Researcher: The target is a DUF6916 domain-containing protein from Acidobacteriota.

Target sequence: MLDTLNYEELAAQVNTKFLVTEMADPFELELIEATERRITPSQEVFSLIFLGPKDLLLPQRMYQLAHARLGDGVLFLVPIEHSETGVKYEAAFNRLINPADFKRD

Starting nanobody sequence: QVQLVETGGGLVQPGGSLRLSCAASGFDISKRIFGWARQVPGKGLEWVSYIFRNGDTLYQDSVKGRFTISRDNAKSTVYLQMNSLKPEDTAVYYCATREHDRRRPRTDTSWGQGTQVTVSS

Here is the predicted structure of the unmutated complex.
């Protein structure tokens, strides 16, 4: 699942295409950046930045995505910039270090 | 401290118009992304419009051509002009903003308290 992959797996796919699969006409997002990972005593924090079409808005919500190497998953996308090249979206990852409750199952 | 206060809601007949205002304080609105979202009771939140830092705007398809988001930096106010209103536009409308820093991901959105829009004959 995309939302459970580690940073290195995700960052290796910068400059590749993700498909939004829940749309009537599928369209592509390009992963253009994985931000520098920051690790605190309690969290791992980073973002993926996607570029989409300039004239089609994905409102802030969860989206079903697919990637040829990484598989499928749901990411929360937030529009953050608009320009002639398209709309940028952020998927922020805030992961607890050593999650408290369920380690194996 | 970021504060947002929405005004301008009310009851209007189908085909009518309303202009919502979002008075912002505690920050420079010219450096923020703003959006309008709406919520019908018992349903999820639906974003309808954004205005980006460079002034570009985007709209959800259901409101495109009818709604216009704008910003007046001198008055620290963001507006939503709603024309050709339909009963399905009935909702509580919220103004929202967030700061984006490419070096620090930010998922927190600052919200106003909302203003009710009711479109009914």
């Amino acid at each position: 699942m995309l939302d459970t992959l580690n940073y290195e797996e995700l960052a290796a796919q910068v400059n590749t295409k993700f498909l939004v699969t829940e749309m009537a006409d599928p369209f592509e997002l390009e992963l253009i950046e994985a931000t520098e990972r920051r690790i605190t005593p309690s969290q791992e924090v980073f973002s993926l930045i996607f570029l989409g079409p300039k004239d089609l808005l994905l409102p802030q919500r969860m989206y079903q995505l697919a990637h040829a190497r990484l598989g499928d998953g749901v990411l929360f996308l937030v529009p953050i910039e608009h320009s002639e090249t398209g709309v940028k979206y952020e998927a922020a990852f805030n992961r607890l270090i050593n999650p408290a409750d369920f380690k194996r199952d | 401290q970021v504060q947002l206060v929405e005004t301008g809601g009310g009851l209007v007949q189908p085909g009518g118009s309303l202009r919502l205002s979002c008075a912002a304080s505690g920050f420079d609105i010219s450096k923020r992304i703003f959006g309008w979202a709406r919520q019908v009771p018992g349903k999820g939140l639906e974003w309808v419009s954004y205005i980006f830092r460079n002034g570009d705007t985007l709209y959800q398809d259901s409101v495109k051509g009818r709604f216009t988001i704008s910003r007046d930096n001198a008055k620290s106010t963001v507006y939503l002009q709603m024309n050709s209103l339909k009963p399905e536009d009935t909702a509580v409308y919220y103004c929202a903003t967030r700061e984006h820093d490419r070096r620090r991901p930010r998922t927190d959105t600052s919200w106003g308290q909302g203003t009710q829009v009711t479109v009914s004959s």

All structures and outcomes here are computed predictions, not laboratory measurements.

Numbering each chain sequentially, the binder's Pro105 lies in the CDR3 loop, against target Val45. What does P105A do?

Modeller: It is predicted to weaken binding, and the variant has no reliable pose. Proline's ring probably both covers the valine and restrains the loop in a way alanine cannot. Pro105 stays.

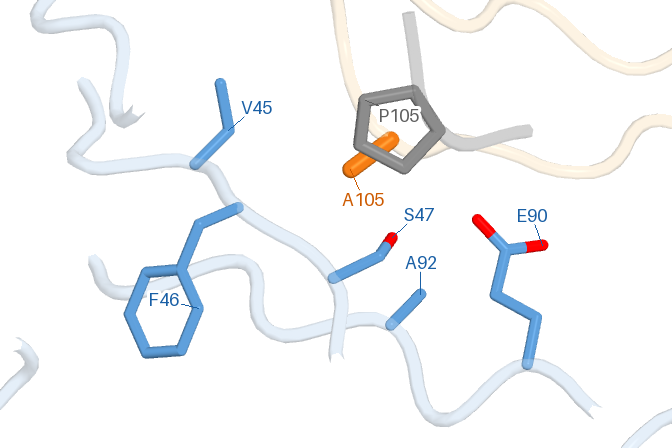
P105A, with the old side chain in gray, the new one in orange, and target residues including Val45 and Ala92 in blue. Only one of the repeated predictions is pictured each time, with dashes for its possible hydrogen bonds; the discussion ignores those that don't recur across predictions.

Researcher: In CDR2, the binder's Leu58 touches target Leu57 and His82. How does L58M fare?

Modeller: Predicted affinity increases. Methionine keeps those contacts and also reaches target Asp55 and Val87. Its longer, flexible side chain seems to fit further across this patch while remaining nonpolar. This variant becomes the best design so far.

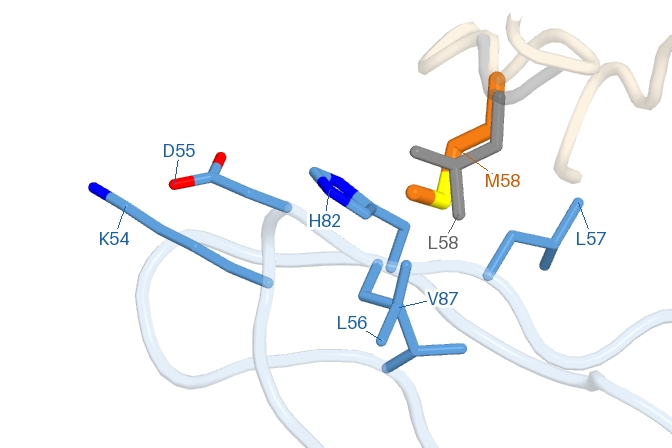
L58M among target Asp55, Leu57, His82 and Val87.

Researcher: Phe52, also in the binder's CDR2, lies along the target strand from Pro79 to His82. What about F52Y?

Modeller: The swap is predicted to be strongly deleterious, and it is dropped. No dependable pose emerges. Tyrosine adds only a hydroxyl, so the ring may sit where there is no room or hydrogen-bond partner for one.

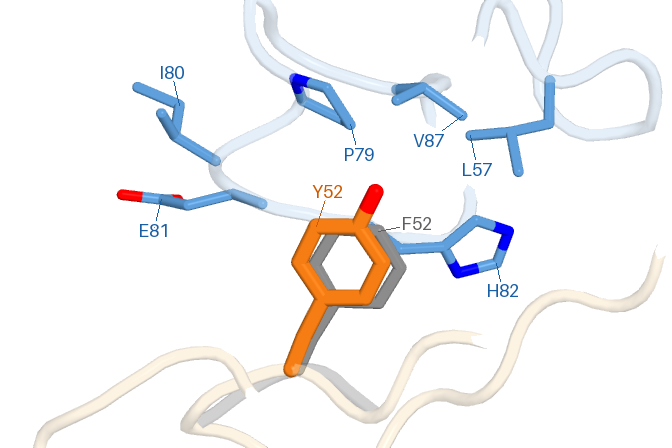
F52Y laid onto the earlier design's pose, beside target Leu57 and Pro79 to His82.

Researcher: The binder's Asp56 in CDR2 rests against target His82 and hydrogen-bonds to it. What happens with D56Y?

Modeller: The modelled interaction gets much weaker, and the binder's placement becomes uncertain. A short carboxylate is a good partner for histidine, and a bulky ring probably cannot reproduce that geometry. Asp56 is kept.

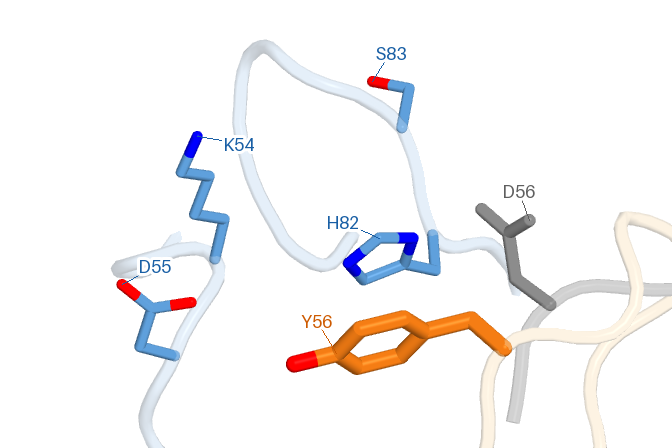
D56Y near target Lys54, Asp55, His82 and Ser83.

Researcher: The binder's Met58 now contacts target Asp55, Leu57, His82 and Val87. How does M58Q compare?

Modeller: Predicted affinity decreases sharply, with no trustworthy pose. Glutamine is about as long as methionine but ends in a polar amide, which suggests that reach alone is not enough beside the target's leucine and valine. Methionine stays.

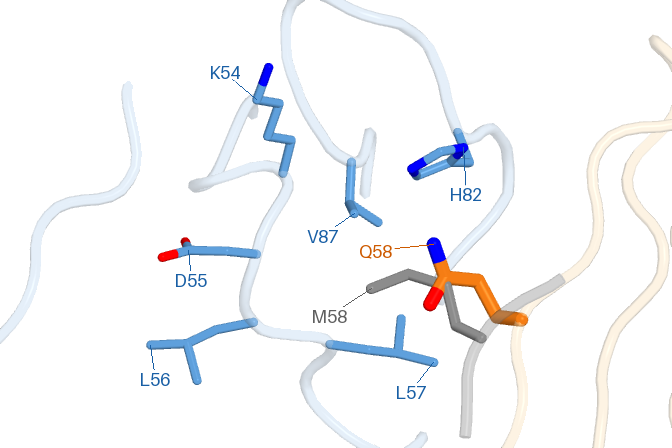
M58Q with target Asp55, Leu57, His82 and Val87.

Researcher: F52S+M58T changes both the binder's ring on target Pro79 to His82 and its methionine by target Leu57 and Val87. What is the result?

Modeller: The pair is predicted to destabilize the complex greatly and is discarded. There is no clear binding arrangement. Small polar side chains would remove much of CDR2's nonpolar surface, though the loss cannot be divided between the swaps.

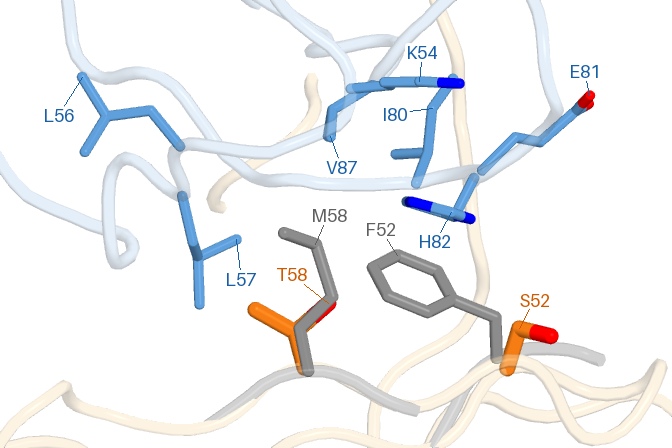
F52S+M58T laid onto the earlier design's pose, with target Leu57, Ile80, His82 and Val87.

Researcher: And F52L alone, at that same binder position along target Pro79 to His82?

Modeller: It is predicted to weaken binding severely, again without a settled pose. Leucine is nonpolar too, so the strand appears to need phenylalanine's broad, flat shape as well. Phe52 remains.

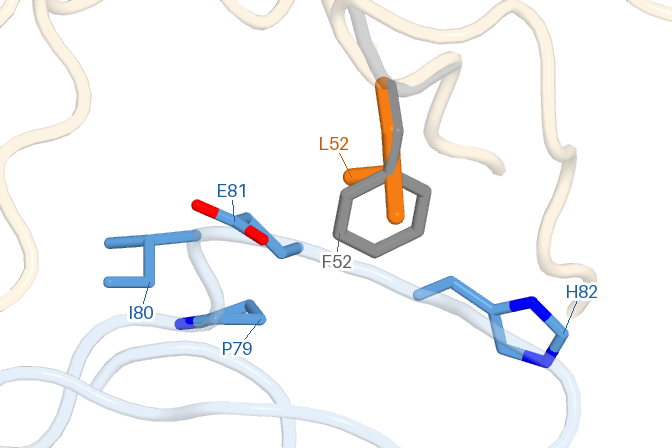
F52L laid onto the earlier design's pose, along target Pro79 to His82.

Researcher: In CDR1, the binder's Ile33 meets target Ile80. What does I33L change?

Modeller: The modelled interaction gets weaker. Leucine still touches target Ile80, but binder Met58 loses its contact with target Asp55. Moving the side chain's branch point may shift how the binder sits, so isoleucine is retained.

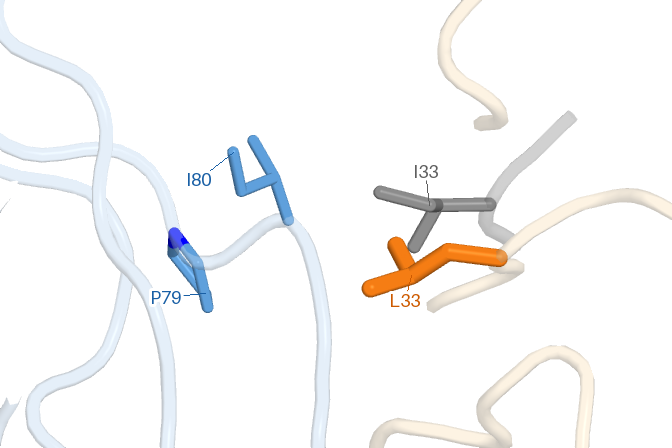
I33L beside target Pro79 and Ile80.

Researcher: The binder's Asn54 in CDR2 hydrogen-bonds to the backbone of target His82, and its Arg102 in CDR3 forms a salt bridge with target Glu33. What about N54V+R102L?

Modeller: Together they are predicted to be highly deleterious, and the binder cannot be placed reliably. Neither nonpolar replacement can make the original polar bond, which is a likely cause, but either swap could dominate. Neither is kept.

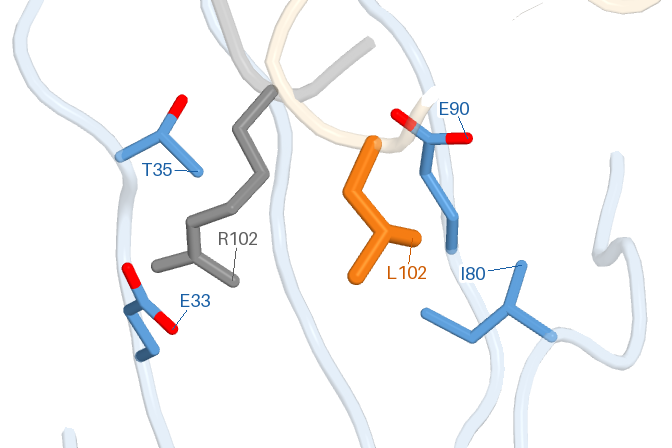
R102L near target Glu33, Thr35, Ile80 and Glu90.

Researcher: Tyr50 in the binder's CDR2 sits against target Leu57 and Pro79 and hydrogen-bonds to the backbone of target Gln60. How does Y50V do?

Modeller: Predicted affinity decreases. Valine only grazes target Leu57, and the binder's framework Trp47 shifts from target Gln60 to Leu57. Valine seems too short to span this site, and it has no hydroxyl for the hydrogen bond. Tyr50 stays.

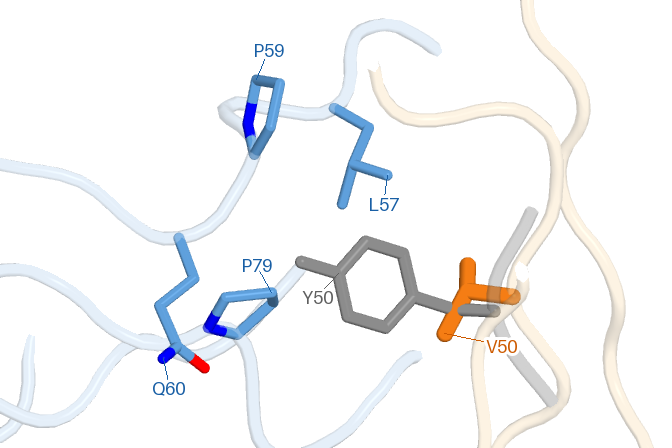
Y50V with target Leu57, Pro59, Gln60 and Pro79.

Researcher: The binder's Arg98 in CDR3 leans on target Val78. What follows from R98Q?

Modeller: It is predicted to destabilize the complex and is set aside. The pose is uncertain, but the shorter glutamine plausibly offers the valine less nonpolar surface than arginine's long stem does.

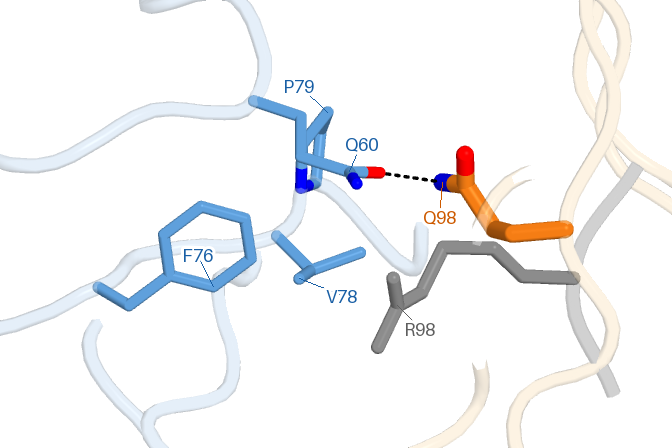
R98Q near target Gln60, Phe76, Val78 and Pro79.

Researcher: The binder's Phe34 in CDR1 has no consistent target contact, and its Arg103 in CDR3 only brushes target Arg38. What does F34N+R103D do?

Modeller: It is predicted to be beneficial, and both swaps join the best design so far. Binder Asn34 makes no lasting target contact either, while Asp103 gains a backbone-mediated hydrogen bond with target Arg38. Replacing a positive charge with a negative one may let the loop approach that arginine, though neither swap's contribution is isolated.

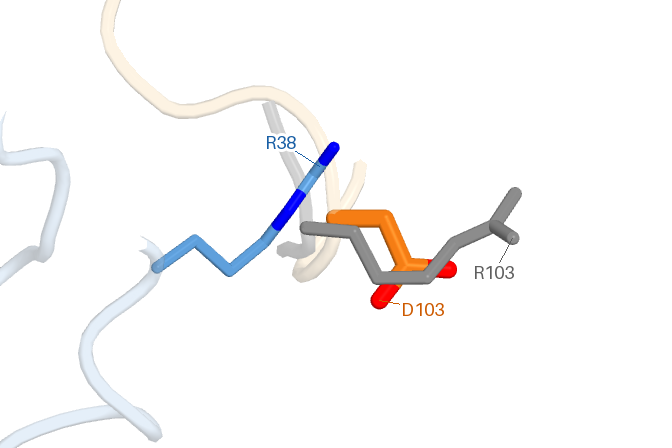
R103D beside target Arg38.

Researcher: Back at the binder's Arg98, on target Val78, what about R98E?

Modeller: The modelled interaction gets far weaker, leaving no convincing pose, so the swap is rejected. Glutamate is shorter than arginine, as glutamine is, and its negative charge may also be repelled by nearby target Glu90.

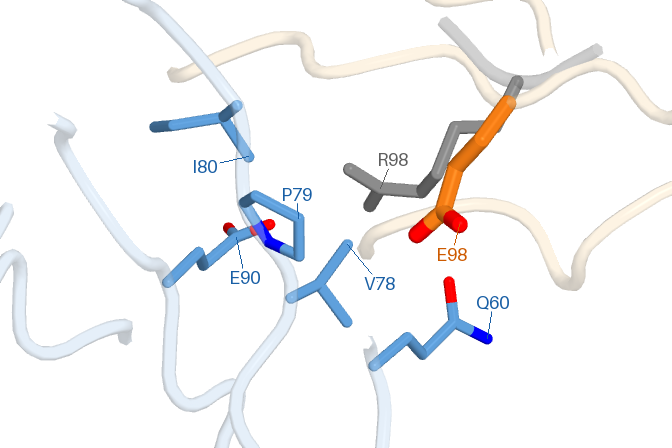
R98E with target Val78, Pro79, Ile80 and Glu90.

Researcher: F52Y+P105E alters the binder's ring along target Pro79 to His82 and its proline, which now touches target Val45 and Phe46. How does that turn out?

Modeller: Predicted affinity decreases steeply, and the binding geometry is unresolved. F52Y was already strongly unfavorable in an earlier design, so this says little about the glutamate except that it brings no rescue. Both swaps are dropped.

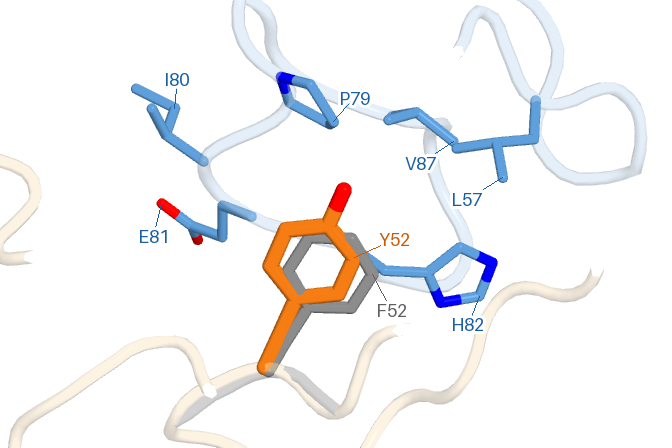
F52Y laid onto the earlier design's pose, near target Pro79 to His82 and Val87.

Researcher: What if the binder's Arg98, still resting on target Val78, takes the swap R98Y?

Modeller: That is predicted to strengthen binding greatly. Tyrosine keeps the Val78 contact and hydrogen-bonds to the backbone of target Pro79, while binder Tyr50 gains a further hydrogen bond to target Gln60. A rigid ring with a polar tip probably suits a nonpolar stretch of strand with accessible backbone. This is now the best design so far.

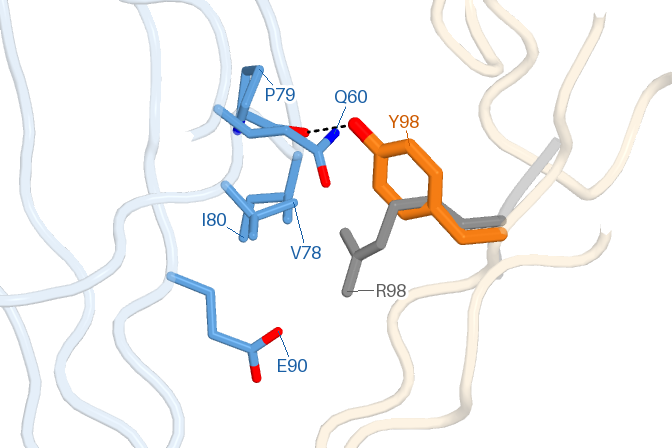
R98Y among target Gln60, Val78, Pro79 and Ile80.

Researcher: The binder's Met58 still spans target Asp55, Leu57, His82 and Val87. What is the effect of M58S?

Modeller: It is predicted to be deleterious. Serine retains only target Leu57. Binder Trp47 and Tyr50 pick up target Pro59, and binder Phe52 picks up Leu57, but Tyr50 loses its added hydrogen bond to target Gln60. The new contacts apparently do not make up for methionine's nonpolar reach, and Met58 stays.

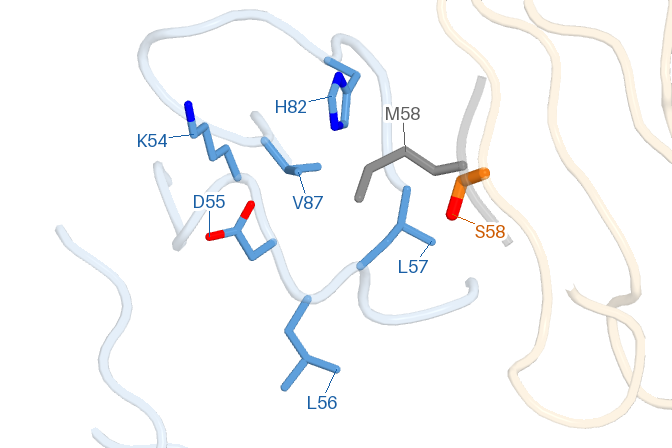
M58S beside target Asp55, Leu57, His82 and Val87.

Researcher: Thr109 in the binder's CDR3 makes only glancing contact with target Gln60. What about T109G?

Modeller: It is predicted to destabilize the complex markedly. Glycine has no persistent target contact, and binder Tyr98 trades its bond to the target's Pro79 backbone for contact with Ile80 and a hydrogen bond to Glu90. Threonine, which is kept, may support the loop shape that aims Tyr98, whereas glycine would loosen it.

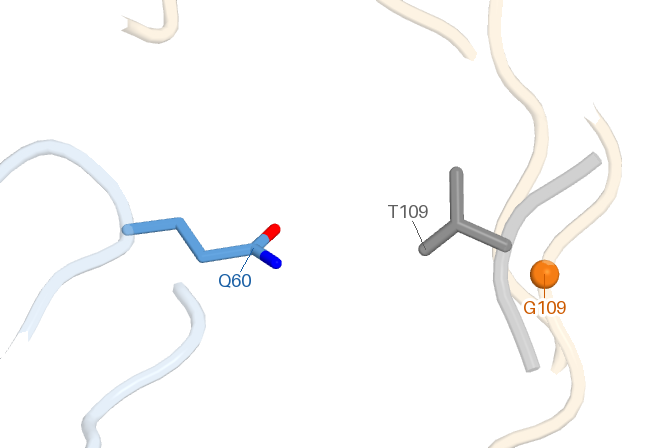
T109G near target Gln60.

Researcher: In CDR3, binder Tyr98 touches target Val78 and bonds to the Pro79 backbone, while binder Arg106 lies against target Ala92. How does Y98K+R106V fare?

Modeller: The modelled interaction gets weaker, and neither swap is adopted. Lysine hydrogen-bonds to target Gln60 in place of tyrosine's contacts, binder Tyr50 loses its added bond to that glutamine, and valine hardly reaches Ala92. Lysine may compete with Tyr50, but lost packing at either position could also be responsible.

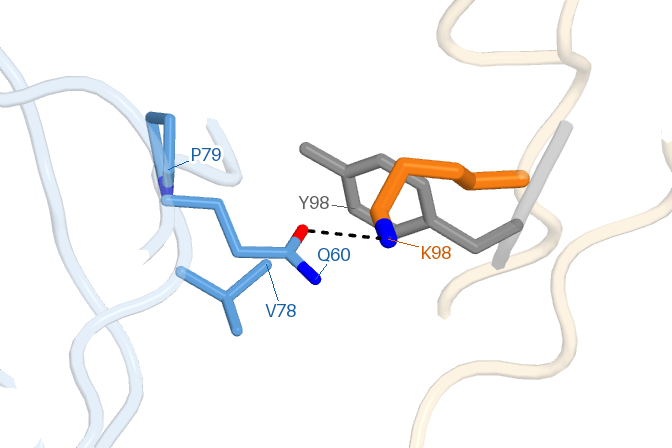
Y98K with target Gln60, Val78 and Pro79.

Researcher: In CDR2, binder Tyr50 contacts target Leu57 and Pro79 and bonds to the backbone and side chain of target Gln60, while binder Tyr59 just skims Leu57. What does Y50F+Y59R do?

Modeller: It is predicted to weaken binding substantially and is not kept. Phenylalanine preserves the packing and adds target Pro59, but the bonds to Gln60 are gone, and arginine still only skims Leu57. Binder Trp47 also gains Pro59, and binder Arg53 forms a salt bridge with target Glu81. The missing hydroxyl at position 50 is a plausible cause, although Y59R may contribute.

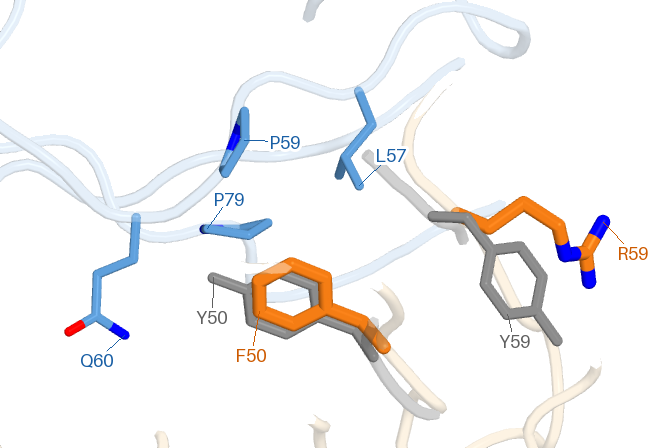
Y50F+Y59R with target Leu57, Pro59, Gln60 and Pro79.

Researcher: Where does that leave the design?

Modeller: The best design overall carries F34N+L58M+R98Y+R103D. Its predicted affinity is far higher than the starting nanobody's, and its interface is modelled with confidence.

Final sequence: QVQLVETGGGLVQPGGSLRLSCAASGFDISKRINGWARQVPGKGLEWVSYIFRNGDTMYQDSVKGRFTISRDNAKSTVYLQMNSLKPEDTAVYYCATYEHDRDRPRTDTSWGQGTQVTVSS

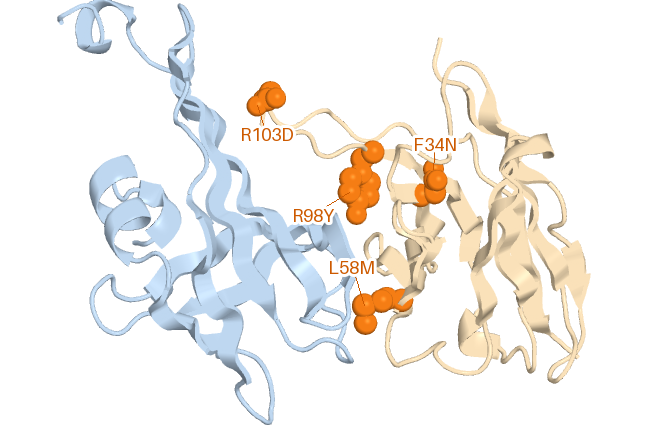
The whole final complex, with the target in pale blue, the binder in pale orange and the side chains that differ from the start as orange spheres.

Researcher: What does this target want from a binder?

Modeller: The predictions favor closely fitted packing on the target strand from Val78 to His82 and on neighboring Leu57, secured by hydrogen bonds. On the binder, that means phenylalanine at 52, a long nonpolar methionine at 58 and isoleucine at 33. It also means tyrosines at 50 and 98, whose rings pack while their hydroxyls can reach target Gln60 and the Pro79 backbone, respectively.

Around that core, they favor keeping binder Asp56 for target His82, along with binder Pro105 and Thr109, which probably shape CDR3. Evidence from paired swaps, and so less certain, supports binder Asn54 at the target's His82 backbone, binder Arg102 opposite target Glu33, and binder Asp103 near target Arg38.

They disfavor tyrosine or leucine at binder position 52, polar side chains at 58, a bulky ring at 56, glutamine or glutamate at 98, a short side chain at 50 and glycine at 109. Even a conservative swap, or one at a residue that hardly meets the target, can cost much of the predicted affinity.